# Reading a minibinder's interface with an EthD domain

The target is an EthD domain-containing protein from Dothideomycetes: MSAKPYLKISLFIKKLPQISAEQFRAHWKGQHVDIAKANKTFMKNVRKYNQVHILPELKELARAFGQPTIDADGVAEVWVDNLDAWKEIASDEEFITKILPDEKLFLQHPIAIMLSQDHLVISEKD

The starting design is a minibinder of 65 residues: SKYAREIAELKKEAASLRRKIATHQSQAAKTGSKATKEDLENRVDSLQRVLFETLVQIALKQKQL

Predicted starting complex, target first:
């Protein structure tokens, strides 16, 4: 674990209405991941990448029981050293020509963003 | 101050990004090519993300953080 905290970028994504939840999940964890991992600037700058798949059945159950829910289908979580690292990714030519066009195939835009820093209280137990 | 030069450079970058965005948006509005329009719109999207991040950097440094 790094001694210094990373900047955490959380992107709250919403699928295009014309695609199914199954199509969204399959594309996001499959082809979209392949495109991201093929991008050298992304791989150089990203310390950790995680996908939060918001489960629609559980979201609907939470709503049925009166709980407010996040208006998203998933959250892309990316850890970088700083905003300069994130800016380098966003300005990369292959990001513009490959990652962005793939986003447009399955995601609504603009994408909501949260900038944060993790404070780990309890690490993973066995 | 020790942050004044950094803020000035970031503000210069933000101004440059705004000009590039405006240029690409004008070109996207004028083109009859769907493919060219989509490429320009993706480049605007990229520049808008970089501009946001640059503005956050300016704000953080202005707070002496």
């Amino acid at each position: 674990m790094s001694a210094k905290p990373y900047l955490k970028i959380s992107l709250f994504i919403k699928k295009l209405p014309q695609i199914s939840a199954e199509q969204f999940r399959a594309h996001w964890k499959g082809q979209h991941v392949d495109i991201a991992k093929a991008n050298k600037t992304f791989m150089k700058n990203v310390r950790k990448y995680n996908q939060v798949h918001i489960l629609p059945e559980l979201k609907e159950l939470a709503r049925a029981f009166g709980q407010p829910t996040i208006d998203a289908d998933g959250v892309a979580e990316v850890w970088v050293d700083n905003l300069d690292a994130w800016k380098e990714i966003a300005s990369d030519e292959e990001f513009i020509t490959k990652i962005l066009p793939d986003e447009k195939l399955f995601l609504q835009h603009p994408i909501a963003i949260m900038l944060s820093q993790d404070h780990l209280v309890i690490s993973e137990k066995d | 101050s020790k942050y004044a030069r950094e803020i000035a450079e970031l503000k210069k970058e933000a101004a440059s990004l705004r000009r590039k965005i405006a240029t690409h948006q004008s070109q996207a509005a004028k083109t009859g090519s769907k493919a060219t329009k989509e490429d320009l719109e993706n480049r605007v999207d990229s520049l808008q993300r970089v501009l946001f991040e640059t503005l956050v950097q300016i704000a953080l440094k202005q707070k002496q953080l």

The site on the target is mostly helical. It offers nonpolar surface at Leu83, Trp86, Ala90, Ile96 and Leu100, joined by Ile113 and Leu115 on a strand. Among these lie the acidic Asp84, Glu93 and Glu103 and the basic Lys87 and Lys104. The binder meets them mainly through its second helix, from Asn42 to Gln57, with Glu13 reaching over from its first.

All structures and effects on binding described here come from computer prediction, not from laboratory measurement. Each round edits the binder and is compared with the baseline, the best design up to that point.

## Round 1

What happens with glutamine in place of Asn42 and isoleucine in place of Phe52? The variant is predicted to bind far worse.

In the baseline, these second-helix residues hold separate parts of the target: Asn42 lies against Leu100 and hydrogen-bonds to Lys104, while Phe52 covers Ile113 and Leu115. The variant has no reliable modelled position. A longer amide may miss the lysine, and isoleucine may not span the strand as a ring does, but the two effects cannot be separated.

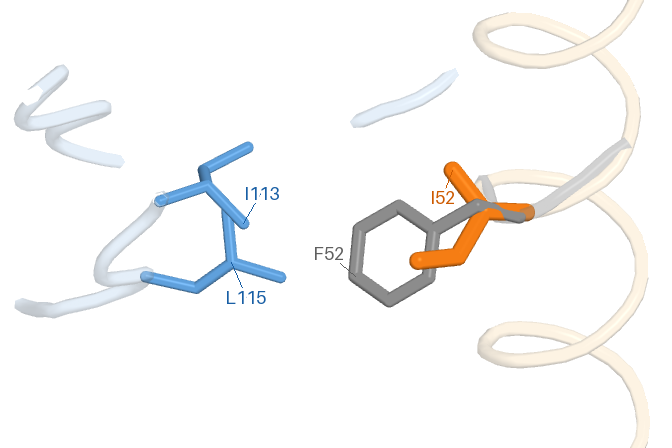
Isoleucine in place of Phe52, laid onto the earlier pose beside Ile113 and Leu115, with the old side chain gray, the new one orange and target residues blue. These views use one predicted model apiece and draw its polar contacts as dashes; the text follows the consensus of the predictions, so the two can differ.

## Round 2

How does the binder fare with tyrosine in place of Glu13, aspartate in place of Arg43 and glutamate in place of Gln57? It ranks far lower.

Glu13 normally forms a salt bridge with the target's Lys87, and Arg43 forms one with Glu93. Gln57 hydrogen-bonds to the target's Asp84 and Lys87. No trustworthy complex emerges, but the chemistry suggests trouble: one pairing loses its charge, and two new acids would face acidic partners.

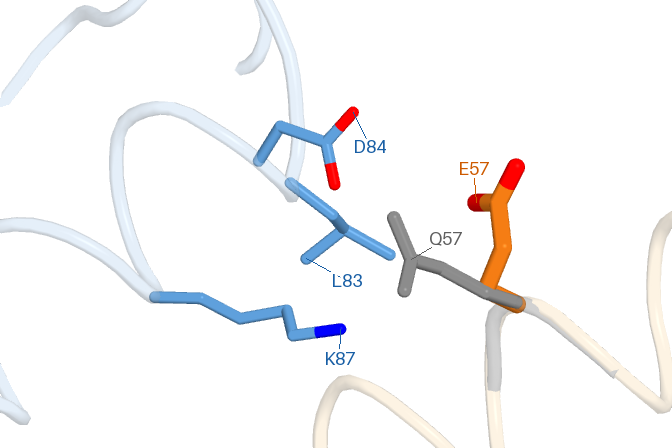
Glutamate in place of Gln57, laid onto the earlier pose near the target's Leu83, Asp84 and Lys87.

## Round 3

What about serine in place of Glu13, aspartate in place of Asn42 and isoleucine in place of Phe52? This is a far poorer predicted binder, and its placement is uncertain.

Aspartate could in principle pair with the target's Lys104, but serine cannot keep the salt bridge to Lys87, and the ring over Ile113 and Leu115 is gone. Isoleucine 52 is shared with round 1, which makes it a suspect without isolating it.

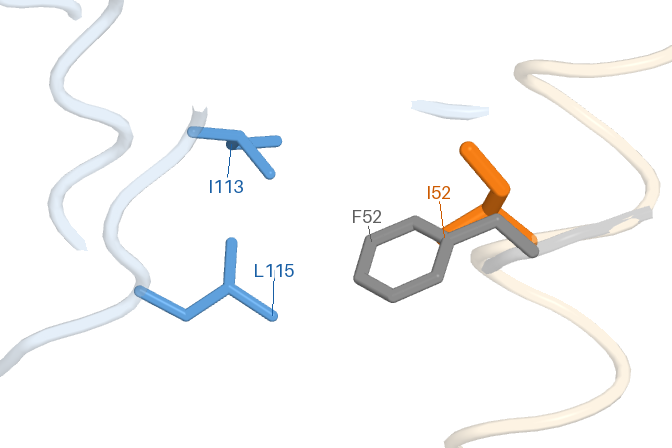
Isoleucine in place of Phe52, overlaid on the earlier pose with the target's Ile113 and Leu115.

## Round 4

What follows from asparagine in place of Ser1 and alanine in place of Leu47? The design is predicted to bind better, and it becomes the baseline with both edits.

Position 1 is at the binder's tip and position 47 in its second helix. Neither touches the target consistently, before or after, so the contacts do not explain the gain.

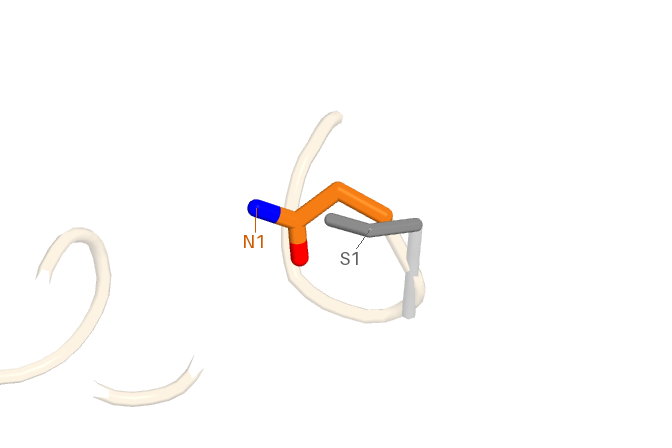
Asparagine in place of Ser1, with no target residue near enough to draw.

## Round 5

Does glutamine in place of Glu6 make a difference? The variant ranks about the same, and the baseline stays.

The edit removes a charge from the first helix, where neither side chain has a lasting partner on the target.

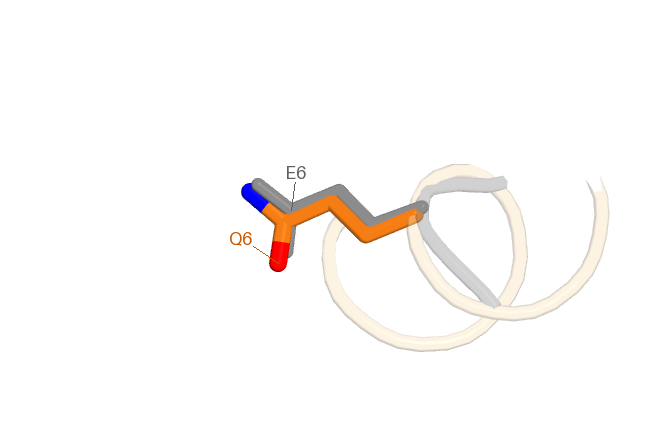
Glutamine in place of Glu6, with no target residue close enough to show.

## Round 6

How do aspartate in place of Glu13, glutamine in place of Val50 and glycine in place of Phe52 perform together? The result is expected to be a much weaker binder.

In the baseline, Val50 nestles against the target's Lys87, Ala90 and Ser91. The edits put a longer, polar group there, shorten the acid that reaches Lys87, and strip away the ring covering Ile113 and Leu115. Glycine also tends to destabilize helices. Any of these could contribute, and the variant cannot be placed with confidence.

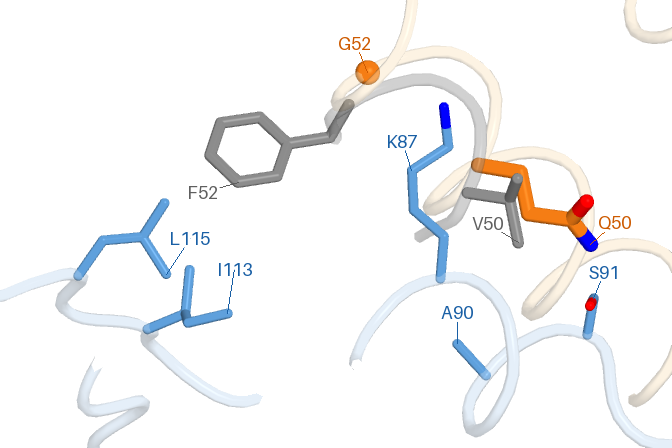
Glutamine in place of Val50 and glycine in place of Phe52, with the target's Lys87, Ala90, Ser91, Ile113 and Leu115.

## Round 7

What comes of aspartate in place of Leu10, threonine in place of Ser46 and tryptophan in place of Gln57? The design ranks far lower, with no dependable arrangement on the target.

Leu10 only grazes the target's Lys87, so a charge here might matter more to the binder's own fold. Ser46 hydrogen-bonds to the backbone of the target's Ala90 and rests on Ile96, where an extra methyl group may crowd it. Tryptophan is unlikely to reproduce Gln57's bonds to both Asp84 and Lys87. The cause remains open.

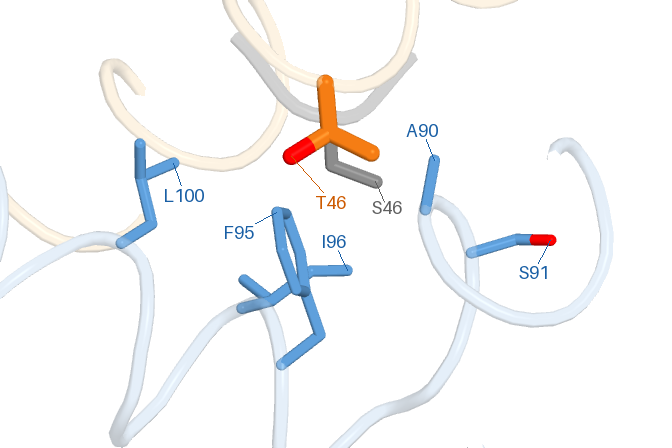
Threonine in place of Ser46, among the target's Ala90, Ser91, Phe95, Ile96 and Leu100.

## Round 8

What does glutamate in place of Gln62 do? Predicted binding is essentially unchanged, so the edit is not kept.

This position lies near the end of the second helix, and neither the amide nor the acid engages the target steadily.

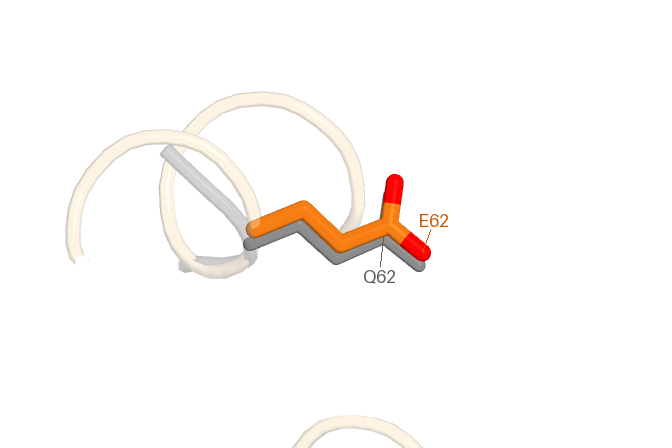
Glutamate in place of Gln62, with no target residue within drawing range.

## Round 9

How does the design respond to phenylalanine in place of Glu53? It is a better predicted binder and takes over as the baseline.

Glu53, in the second helix, lies against the target's Leu83, Trp86 and Lys87 and hydrogen-bonds to Trp86. Phenylalanine gives up that bond, keeps all three neighbours and also reaches Ile113 and Leu115. The likely lesson is that a hydrogen bond need not repay the cost of burying a charge in largely nonpolar surroundings.

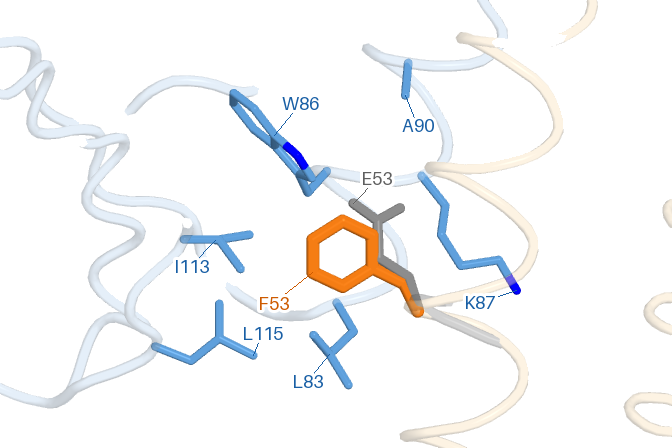
Phenylalanine in place of Glu53, with the target's Leu83, Trp86, Lys87, Ala90, Ile113 and Leu115.

## Round 10

And next door, what about glutamine in place of Thr54? It is predicted to bind worse, leaving the baseline as it is.

Both side chains hydrogen-bond to the target's Lys87. With glutamine present, however, the binder's Gln57 gains contact with that lysine while Glu13 loses its salt bridge to it. The longer side chain may rearrange the partners sharing Lys87, so keeping one bond does not preserve the network.

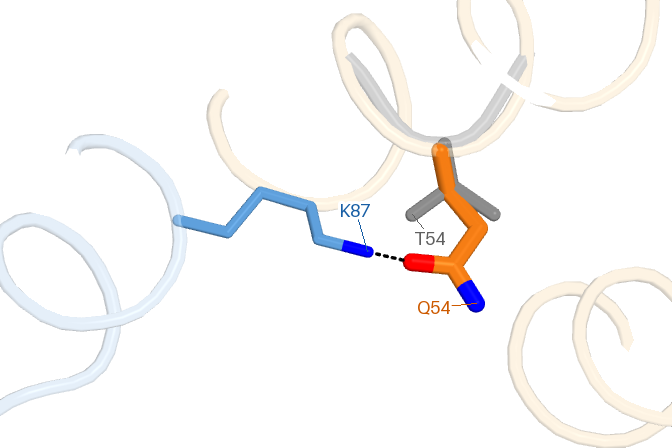
Glutamine in place of Thr54, beside the target's Lys87.

## Round 11

What is the effect of glutamate in place of Ala4, alanine in place of Glu9 and leucine in place of Phe53? The design ranks higher, and all three edits enter the baseline.

Positions 4 and 9, in the first helix, have no regular target contact in either form. Leu53 keeps the target's Trp86 and Lys87 but gives up Leu83, Ile113 and Leu115, while the binder's Phe52 gains contact with Ile113. A smaller nonpolar neighbour may let that ring settle, although the first-helix edits could equally account for the gain.

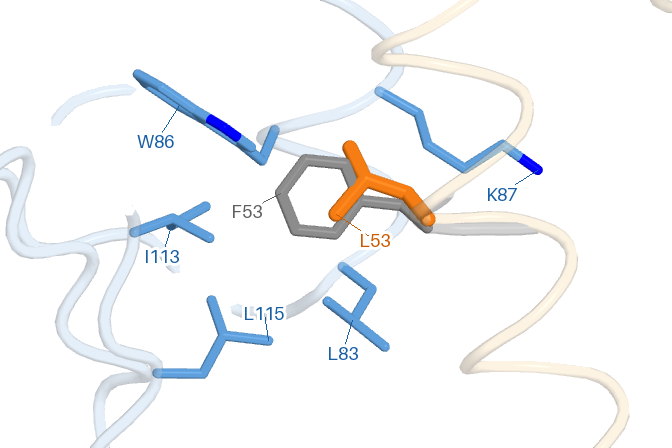
Leucine in place of Phe53, with the target's Leu83, Trp86, Lys87, Ile113 and Leu115.

## Round 12

How does lysine in place of Leu53 compare? It is expected to be a far weaker binder.

Leucine sits against the target's Trp86 and Lys87, whereas the lysine variant finds no convincing position. A positive charge would enter a nonpolar patch beside another lysine, so both burial and repulsion plausibly count against it. The starting glutamate at least had the opposite charge and a bond to Trp86.

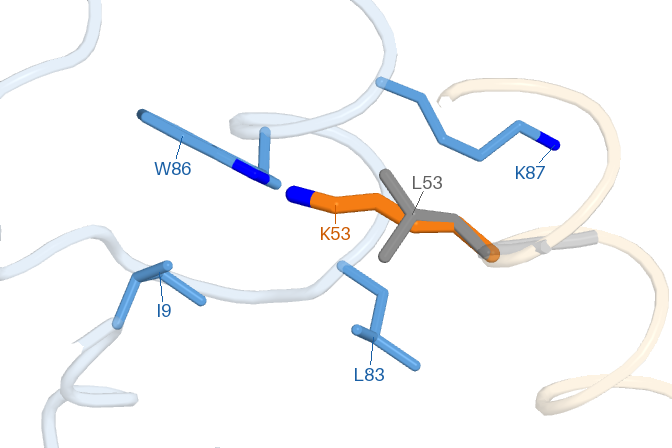
Lysine in place of Leu53, laid onto the earlier pose near the target's Ile9, Leu83, Trp86 and Lys87.

## Round 13

Does anything change with glutamate in place of Arg18? The ranking is roughly level, and the baseline keeps its arginine.

Neither residue makes sustained contact with the target from this first-helix position, which probably explains why reversing the charge matters so little.

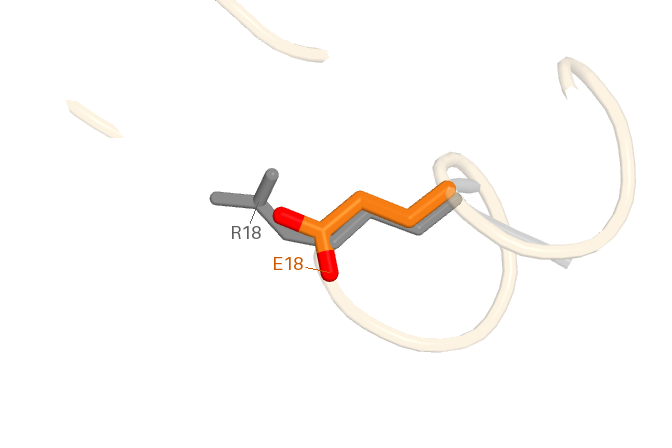
Glutamate in place of Arg18, with no target residue close enough to appear.

## Round 14

Where do methionine in place of Arg43 and alanine in place of Arg49 leave the design? It is a poorer predicted binder and is set aside.

These second-helix arginines pair with the target's Glu93 and Glu103, respectively, and both salt bridges disappear. Met43 only brushes Ile96, which the arginine lay against, and Ala49 scarcely reaches Ala90. The binder's Asp45 also loses contact with the target's Leu100. The lost charge pairs are a reasonable explanation, though their shares are unknown.

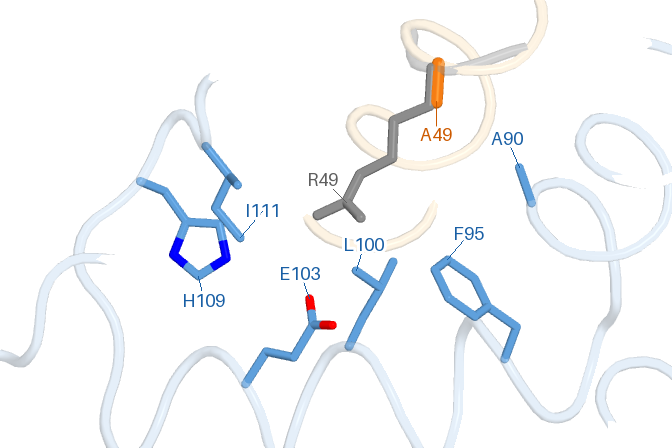
Alanine in place of Arg49, with target residues including Ala90, Phe95, Leu100 and Glu103.

## Round 15

What should we expect from lysine in place of Ser46? The variant is predicted to bind far worse.

Serine's hydrogen bond to the backbone of the target's Ala90 gives way to one with the backbone of Ser91. Lysine also touches Ser91, Phe95 and Ile96 and forms a salt bridge with Glu93, while the binder's Arg49 gains contact with Phe95. These additions do not explain the drop. Perhaps a long, charged side chain is costly to fit where a small one sits close to the target's backbone.

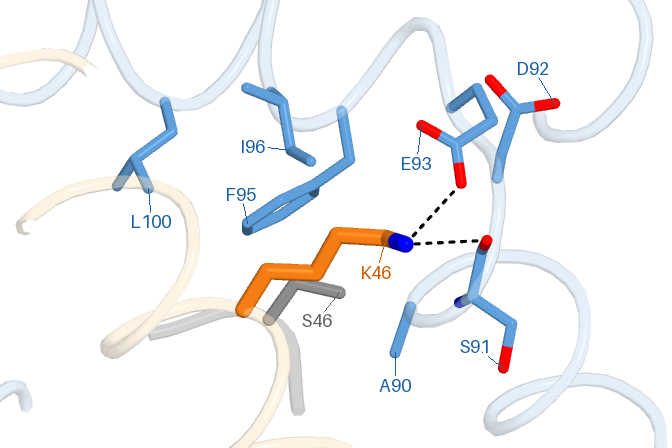
Lysine in place of Ser46, with target residues including Ala90, Ser91, Glu93, Phe95 and Ile96.

## Round 16

What results from leucine in place of Arg49, isoleucine in place of Val56 and arginine in place of Gln57? The combination ranks far lower.

Leu49 meets the target's Ala90 but cannot pair with Glu103. Ile56 sits more firmly on Leu83 than valine does. Arg57 makes a salt bridge with Asp84, at the price of glutamine's contacts with Leu83 and Lys87. Elsewhere, the binder's Asp45 leaves Leu100, and its Phe52 leaves Ile113 and Leu115. The local gains appear to be outweighed by loosening along the helix.

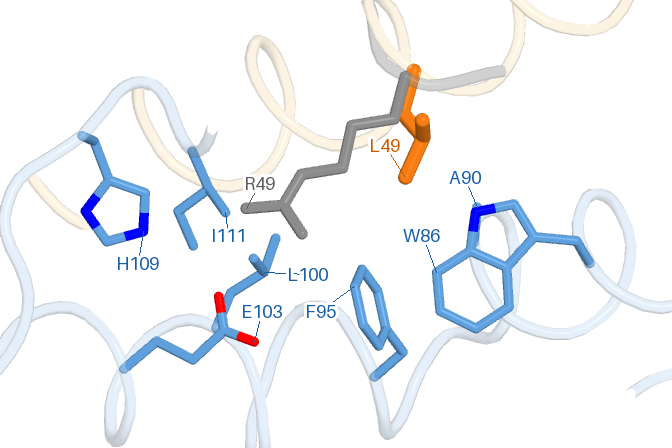
Leucine in place of Arg49, with target residues including Trp86, Ala90, Leu100 and Glu103.

## Round 17

How does the binder do with tyrosine in place of each of Asn42, Phe52 and Leu53? It is expected to be a weaker binder.

Tyr42 lies across the target's Leu100, Pro101 and Lys104 but lacks asparagine's hydrogen bond. Tyr52 keeps Ile113 and loses Leu115. Tyr53 adds Leu83, Ile113 and Leu115 to leucine's contacts and hydrogen-bonds to Trp86. Since a ring at 53 helps in round 9, aromatic character there is unlikely to be the whole problem. The added hydroxyls or the losses at 42 and 52 may matter.

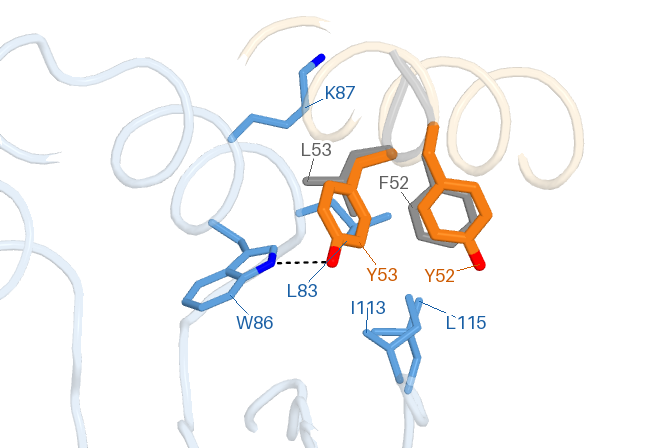
Tyrosines in place of Phe52 and Leu53, with the target's Leu83, Trp86, Lys87, Ile113 and Leu115.

## Round 18

What happens with tyrosine in place of Arg43, valine in place of Arg49 and alanine in place of Thr54? This design is a much poorer predicted binder.

Tyr43 stays on the target's Ile96 but trades the salt bridge with Glu93 for a hydrogen bond. Val49 contacts Ala90 instead of Glu103, and Ala54 has no hydroxyl to offer Lys87. The binder's Phe52 slips off Ile113, and its Asp45 off Leu100. That last loss accompanies every replacement of Arg49, hinting that the arginine helps seat this stretch of helix.

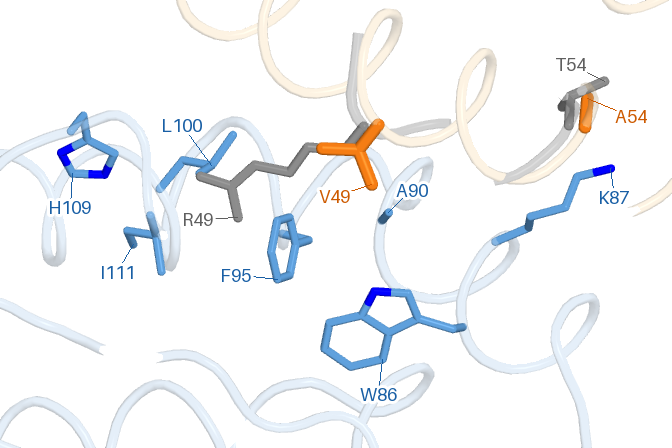
Valine in place of Arg49 and alanine in place of Thr54, with target residues including Trp86, Lys87, Ala90 and Leu100.

## Round 19

What do serine in place of Asn42 and methionine in place of Arg43 bring? The variant is predicted to bind worse, and the baseline stands.

Ser42 still touches the target's Leu100 but no longer bonds to Lys104. Met43 again gives up Glu93 and only skims Ile96. The binder's Asp45 also ends up near the target's Glu103, putting two negative charges together. Lost polar pairings and new repulsion could both contribute.

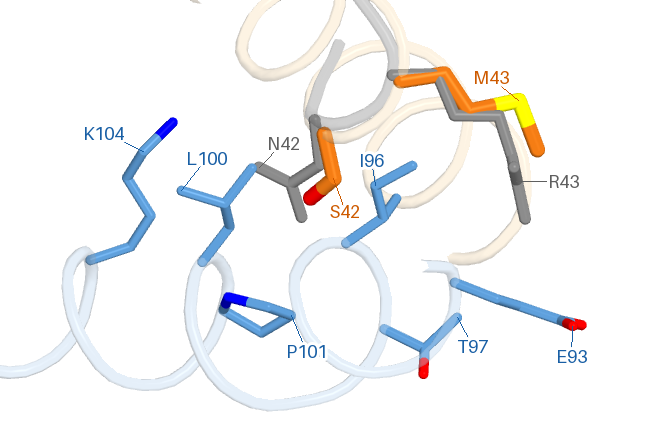
Serine in place of Asn42 and methionine in place of Arg43, with target residues including Glu93, Ile96, Leu100 and Lys104.

## What this target wants

The best design overall comes from round 11: NKYEREIAALKKEAASLRRKIATHQSQAAKTGSKATKEDLENRVDSAQRVLFLTLVQIALKQKQL

It carries Asn1, Glu4, Ala9, Ala47 and Leu53, and is predicted to bind far better than the starting design, with a confidently modelled interface. Of these edits, only Leu53 is in steady contact with the target.

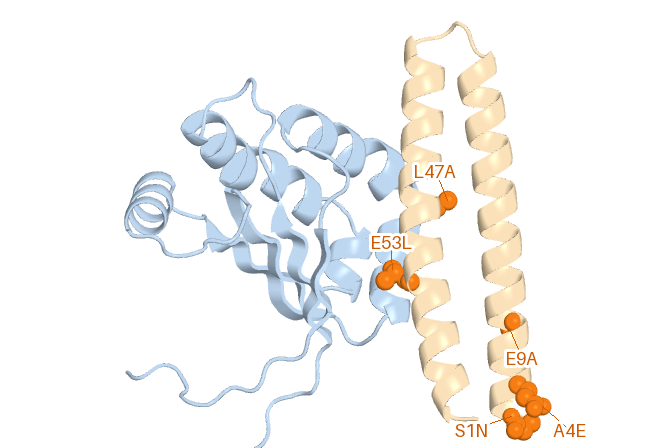
The final complex, with the target pale blue, the binder pale orange and side chains that differ from the start as orange spheres.

The predictions favor a helix with a nonpolar patch and well-matched polar partners around it. Binder position 53 suits leucine or phenylalanine against the target's Trp86 and Lys87. Beside it, the best design keeps Phe52 over Ile113 and Leu115, a compact Val50 against Ala90 and Ser91, and a small Ser46 bonded to the backbone of Ala90.

Among the polar contacts, the predictions favor keeping the binder's Arg43 and Arg49 opposite the target's Glu93 and Glu103, its Asn42 and Asp45 at Lys104, and its Glu13, Thr54 and Gln57 around Lys87, with Gln57 also bonding to Asp84. Much of this evidence comes from combined edits, so it supports the arrangement more firmly than any one residue. Charge edits at binder positions 6, 18 and 62 make little predicted difference.

The clearest things to avoid, by these predictions, are a charge at binder position 53, lysine at 46 and glutamine at 54, along with edits that add contacts in one place while breaking the salt bridges and nonpolar packing nearby.